Reading a minibinder interface on a ferritin-like protein

A lone tryptophan sits in the C-terminal tail of the target, a bacterial ferritin-like diiron domain-containing protein. Around it lie a loop bearing a methionine and a leucine, and two helices rich in acidic side chains. The binder is a 66-residue miniprotein that meets this surface with two helices.

Target sequence: MIELLNTALATEYVCTLRYYRHYFMAKGMLADAVKGEFLEHAQQEQAHAHRLAERIVQLGGEPDLNPDTLTKRSHAEYKEGSDLRDMVKENLIAERIAIDSYREMIDFIGDKDTTTKRILEDILAQEEEHADEFADLLEGWIGE

Starting binder sequence: MKKIELTPEDRELLNAARGTFHMLGKKWERAGDDEERRAKIRRKIDDTSAKLQILLDIIIERALNQ

The predicted pose of the binder on its target:
Amino acid sequence: MIELLNTALATEYVCTLRYYRHYFMAKGMLADAVKGEFLEHAQQEQAHAHRLAERIVQLGGEPDLNPDTLTKRSHAEYKEGSDLRDMVKENLIAERIAIDSYREMIDFIGDKDTTTKRILEDILAQEEEHADEFADLLEGWIGE
Amino acid sequence: MKKIELTPEDRELLNAARGTFHMLGKKWERAGDDEERRAKIRRKIDDTSAKLQILLDIIIERALNQ
């Protein structure tokens, strides 16, 4: 349990940093709406990390916050993104990885820990919304 | 007759706007009766529309000044 939650915690921090990177690097007048989505998602990922870290402590574990191994513990990758479209694509890939990871964790927990299961289900719902948003954005992206 | 030519940056910005409107339209459909979500979506649509108008004015003015 604790090891799985610490992997999810690392994934949330990597995603937080990736979204902040994309937020700061997204430029252009009409990029503001996409840039705003990156900031909102960064803040939500940081809130997810907070909930996971609190739960790990409640279960008698220790949150693993060592930055030296952060990216190795994470399921999702940190990607800098070469342009706005690439940033959206990379974020969609990372959201789908996170969704799959949360679904597997929820299935593993089953009925053994309903409090942790509820936390993961709430996070999963937000990650699914993130994926829908980016998929819709790319669907409307026509031409190069 | 002059033609309007788009730079690669112009095309990227127009695509970002088109994607944004498509995404916001889907979010609007999903929001249902949630007035707080709808108000937030409306503000994002209005902001994007205003900026699109400014971009189009810039592109047109650039073409007229060639």

All structures here are computed, and whether a swap helps or hurts binding is a prediction that no experiment has checked.

At the start, the binder's first helix runs from the target's L30 and W141 toward its acidic E37, E133 and D136. The second helix covers the target's M29 and L30 and offers further positive charges. Every swap is made in the binder, and each variant is compared with the running best, initially the starting design.

The first variant combines M23K and K51W, and it comes out behind in the prediction. The binder's M23 originally lies against the target's E37, E133, D136 and L137, while K51 rests on the M29 loop and forms a salt bridge with D32. The variant cannot be placed reliably, so its new contacts are unknown. Burying a charge or crowding the loop could each be responsible.

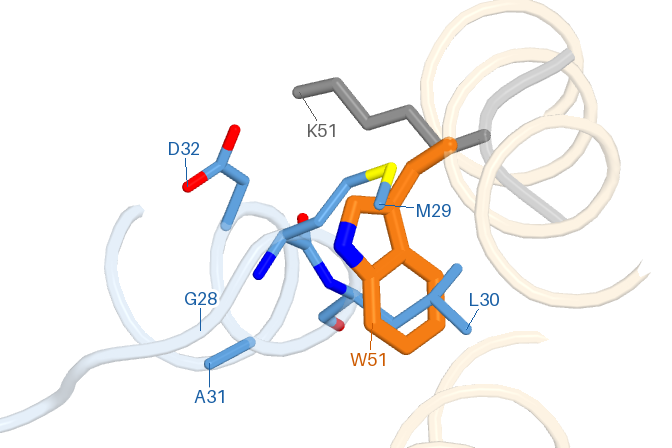
K51W beside the target's M29, L30 and D32, overlaid on the earlier pose, with the old side chain gray, the new one orange and target residues blue. Throughout, dashed lines are the polar contacts of just the one model drawn; the text counts only contacts that most of the models share.

With N15E, the prediction is level with the running best. Both side chains touch the target's W141, but the glutamate trades asparagine's hydrogen bond to the I142 backbone for a salt bridge with the target's R85. The exchange appears roughly even, and N15 stays.

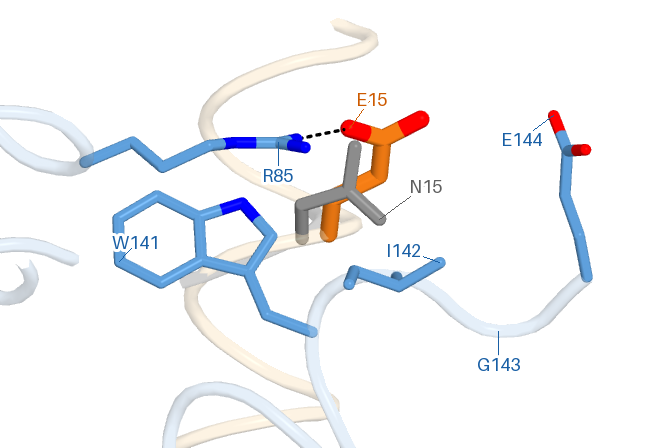
N15E near the target's R85, W141 and I142.

R18M makes no real difference to the prediction. Arginine lies against I142 in the target's tail, whereas methionine only grazes G140. The original contact seems to contribute little.

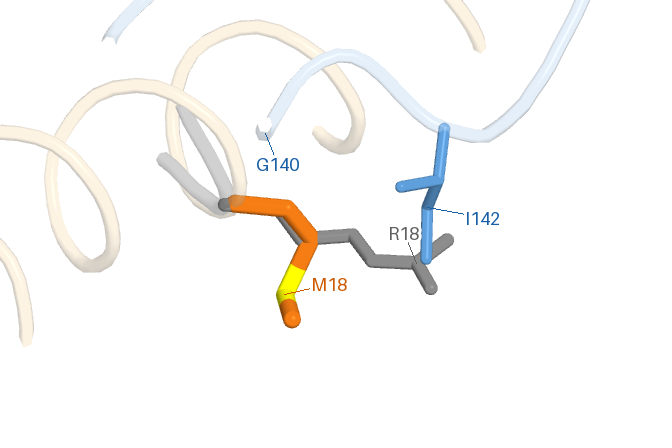
R18M with the target's G140 and I142.

Next is I54W, which comes out even in the prediction. On the binder's second helix, tryptophan leans on the target's M29 just as isoleucine does. The large ring finds no additional partner, which may be why its extra surface earns nothing.

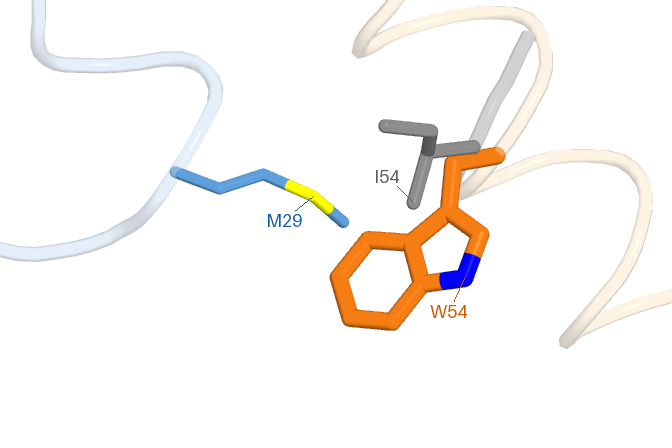
I54W beside the target's M29.

The prediction also holds steady for R37K. The binder's arginine forms a salt bridge with the target's E129, and the shorter lysine keeps no lasting contact. Exposed ion pairs compete with water, so one at the rim of an interface can be cheap to lose.

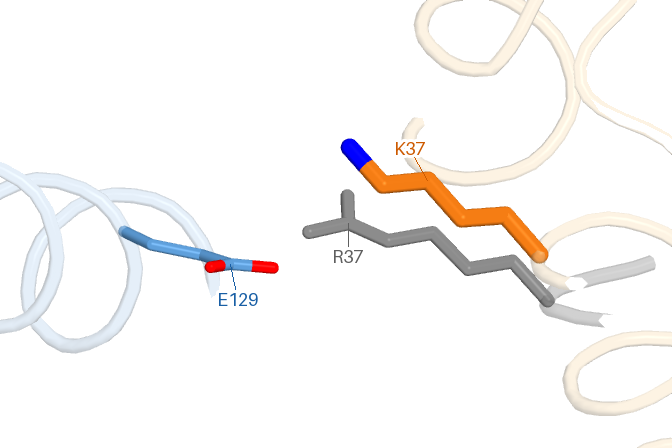
R37K and the target's E129.

A17S neither gains nor loses ground in the prediction. Alanine's methyl group touches the target's L30, and the more polar serine lets that contact go, evidently at little cost.

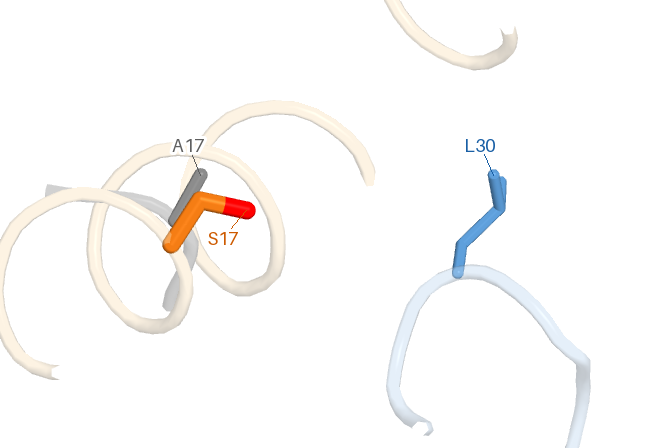
A17S next to the target's L30.

K27M and L52I together come out behind in the prediction. In the running best, the binder's K27 bridges the target's E37 and E133, and L52 touches L30. Removing a positive charge from between those glutamates is a plausible cause, but the variant has no dependable pose and L52I may share the blame.

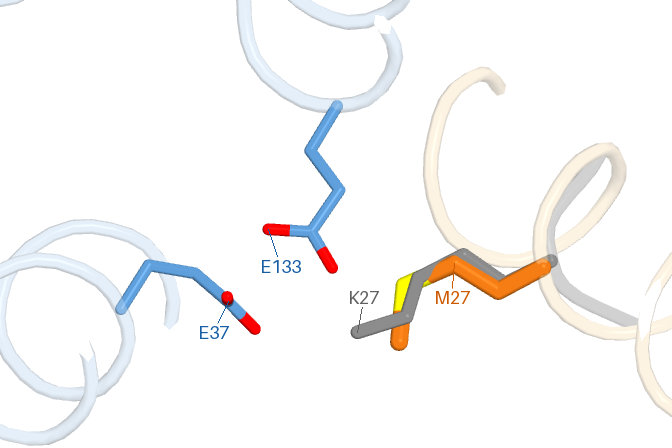
K27M overlaid on the earlier pose, with the target's E37 and E133.

Pairing A17L with I54L gives a predicted tie. The binder's L17 leaves the target's L30 and merely brushes A33, while L54 touches both M29 and L30. The binder's L52 also loses L30, so the hydrophobic contact seems to be redistributed without improving. The starting design remains the running best.

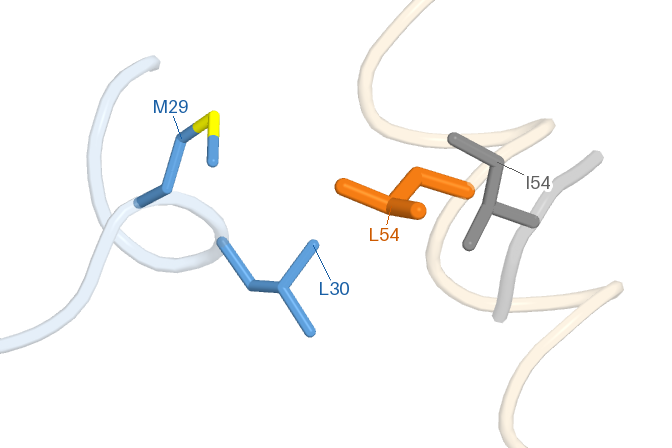
I54L with the target's M29 and L30.

L13N comes out far ahead in the prediction. Leucine, on the binder's first helix, rests against the target's G28 and L30. Asparagine keeps those contacts and adds hydrogen bonds to the backbone of M29 and L30, while the binder's A16 settles against L30. A loop can look greasy from its side chains yet leave backbone groups available, and a short amide probably succeeds by pairing with them. L13N is carried forward.

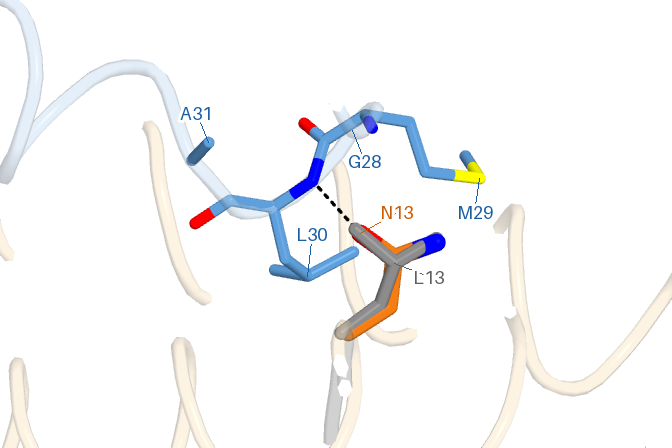
L13N at the target's G28, M29, L30 and A31.

On that new running best, A16I comes out ahead in the prediction. Alanine already touches the target's L30 and W141, and isoleucine reaches L84 as well. The likely benefit is better filling of the hydrophobic hollow among these side chains, although the binder's T20 loses touch with the target's A33. A16I joins L13N in the running best.

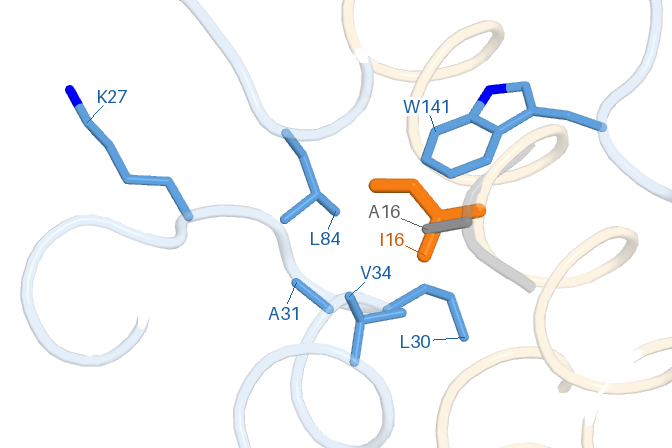
A16I among the target's L30, A31, V34, L84 and W141.

R30K leaves the prediction about where it was. Arginine pairs with the target's D136, and lysine pairs with both D132 and D136. Either positive side chain seems to suit this acidic patch, and with no clear gain, R30 stays.

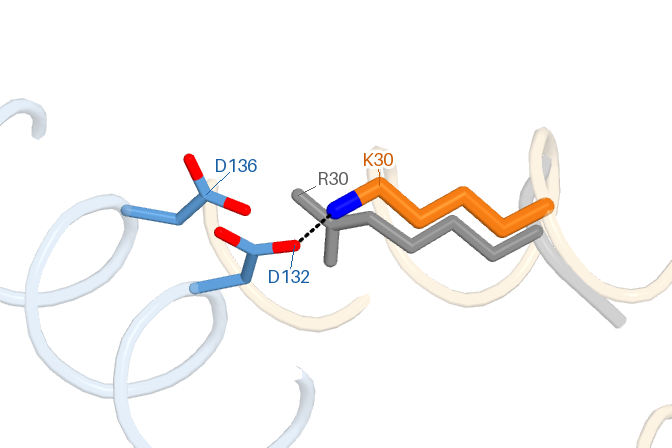
R30K facing the target's D132 and D136.

With N13I, the design comes out behind in the prediction. Isoleucine still touches the target's L30, but its side chain cannot make asparagine's hydrogen bonds to the loop. The binder's N15 also loses its bond to the I142 backbone. Since both leucine and isoleucine trail asparagine here, backbone pairing is the likeliest advantage.

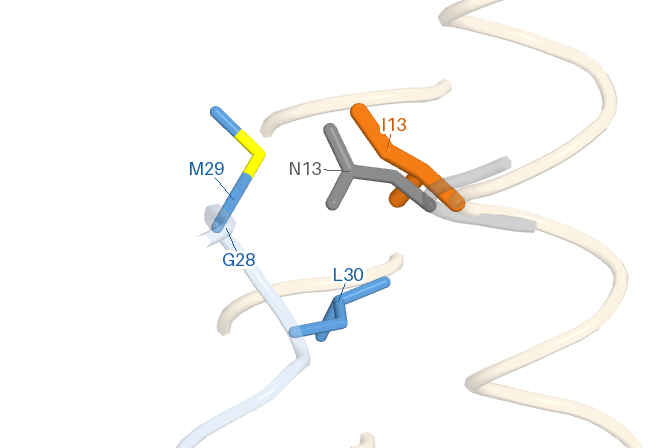
N13I beside the target's G28, M29 and L30.

L55S falls behind in the prediction. Leucine on the second helix covers the target's M29 and L30, which the small, polar serine hardly reaches. The binder's N13 loses its hydrogen bonds to those same residues, suggesting that L55 helps hold the loop where N13 can engage it.

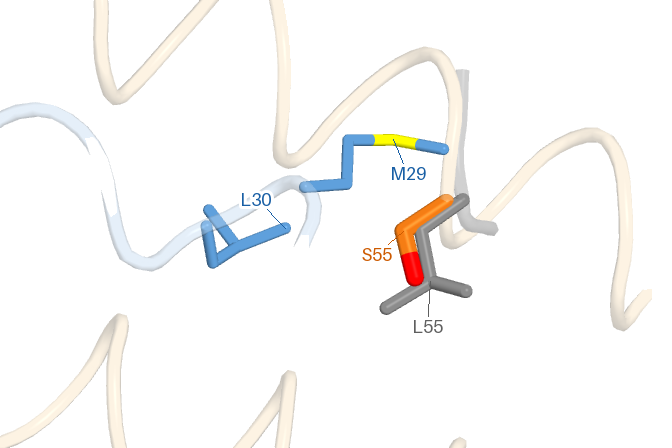
L55S with the target's M29 and L30.

The prediction puts R30E behind the running best. The salt bridge from this position to the target's D136 disappears, and glutamate finds no stable partner. The binder's K26 takes up D136, apparently without making good the loss. Lysine is tolerated at this position, so the trouble is probably a negative charge facing the target's aspartates.

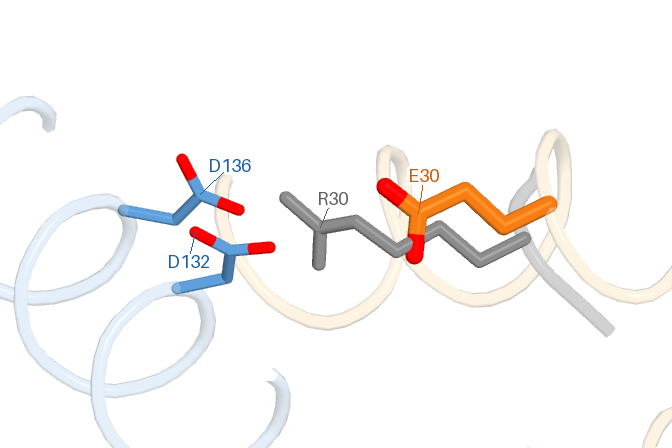
R30E opposite the target's D132 and D136.

A variant with G19F and I54L comes out far behind in the prediction. The binder's G19 only skims the target around L137 and W141. Phenylalanine reaches in among V34, F38, V88, F134 and L137, but the whole binder shifts: I16 loses W141, and N13 loses its bond to the L30 backbone. L54 now scarcely meets the target's M29. The bulky ring is the likelier culprit, given that I54L appeared in an earlier tie, though neither swap is tested alone. New contacts can come at the expense of more useful ones.

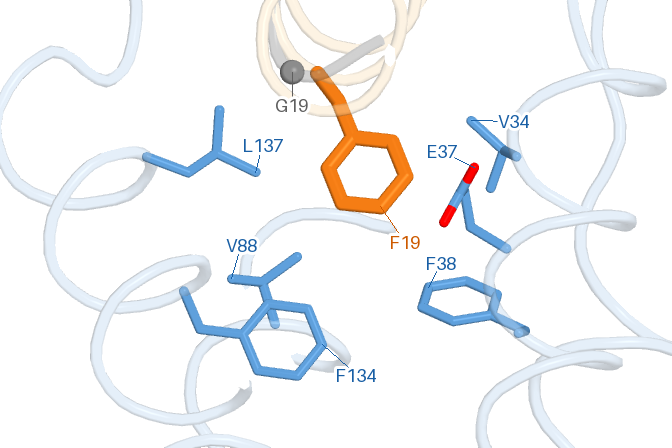
G19F among the target's V34, E37, F38, V88, F134 and L137, with the old binder overlaid on the new pose.

I16M with R18T lands far behind in the prediction. Beforehand, the binder's I16 fits among the target's L30, L84 and W141, and R18 touches I142. Afterward there is no trustworthy pose to inspect. Flexible methionine may fill the hollow poorly, or threonine may weaken the helix, and this variant cannot separate the two.

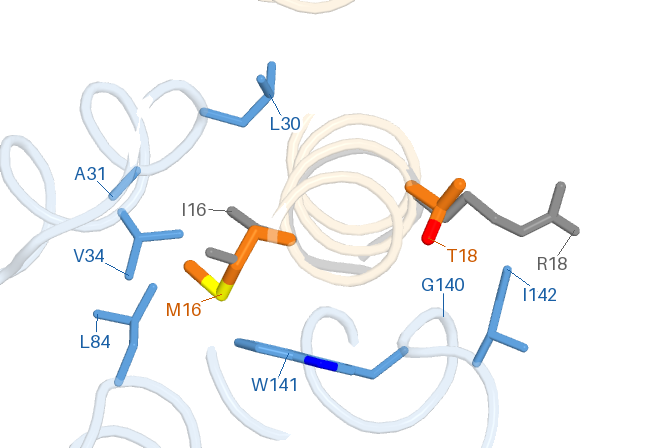
I16M and R18T overlaid on the earlier pose, near the target's L30, L84, W141 and I142.

K27R combined with I54A comes out behind in the prediction. Arginine preserves the salt bridges to the target's E37 and E133 but lacks lysine's close packing against E133. Alanine nearly loses the target's M29, and the binder's N15 lets go of I142. Charge is conserved, so a looser fit at either position could explain the result.

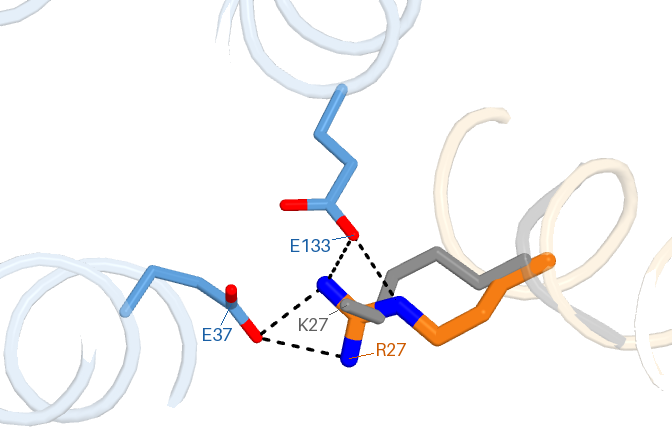
K27R with the target's E37 and E133.

Together, N15Q and G19A come out ahead in the prediction. Glutamine keeps asparagine's contact with the target's W141 and its hydrogen bond to the I142 backbone. Alanine sets a methyl group against L137 and W141, which glycine only skimmed, and the binder's I16 gains the target's A31. Alanine also favors a helix more than glycine does. A modest filling of the gap is a reasonable explanation, but the credit belongs to the pair, and both swaps are kept.

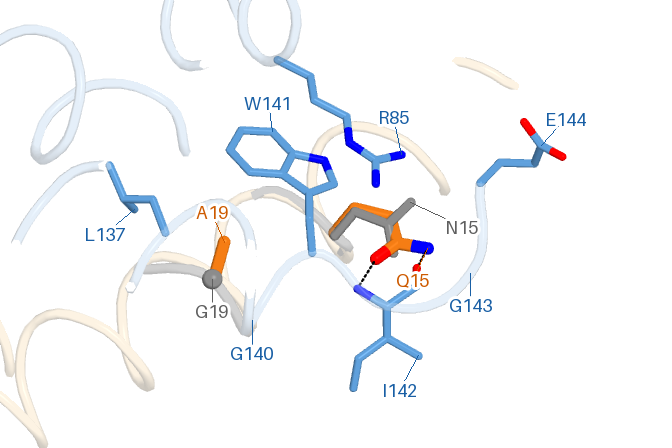
N15Q and G19A near the target's L137, G140, W141 and I142.

K51A with D57N comes out level in the prediction. Alanine retains lysine's contact with the target's L30 but gives up the salt bridge to D32, and position 57 has no persistent target contact in either form. That salt bridge looks dispensable, and neither swap is adopted.

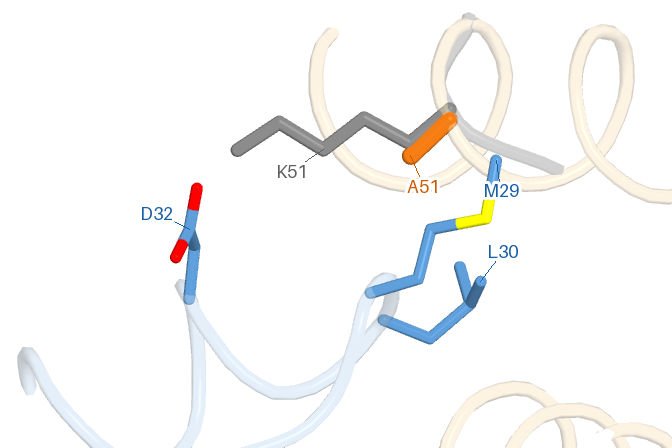
K51A beside the target's M29, L30 and D32.

The best design overall therefore carries L13N, N15Q, A16I and G19A, all on the first helix. It comes out far ahead of the starting design in the prediction, and its interface is modelled with confidence.

Final binder sequence: MKKIELTPEDRENLQIARATFHMLGKKWERAGDDEERRAKIRRKIDDTSAKLQILLDIIIERALNQ

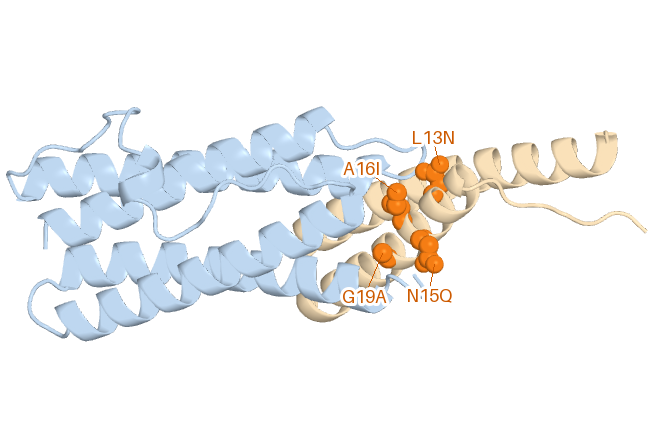
The whole final complex, with the target pale blue, the binder pale orange and the side chains that differ from the start as orange spheres.

For this target, the predictions favor a close fit across the M29 and L30 loop and the neighboring W141. Binder position 13 does best with asparagine, which can bond to the loop backbone, and position 55 prefers leucine to serine for covering the loop's side chains. Position 16 benefits from isoleucine in the hollow among the target's L30, L84 and W141. Glutamine at 15 and alanine at 19 are favored as a pair, bonding to the target's tail and nestling against L137 and W141.

Along the acidic helices, the predictions favor arginine or lysine at binder position 30. The binder's M23 and K27 are sensible to retain, although the evidence comes only from paired swaps. Positions 17, 18, 37, 51 and 54 each tolerate some change without a predicted gain. The things to avoid are a hydrophobic side chain at 13, a small polar one at 55, a negative charge at 30 and, probably, a ring at 19 large enough to displace the binder.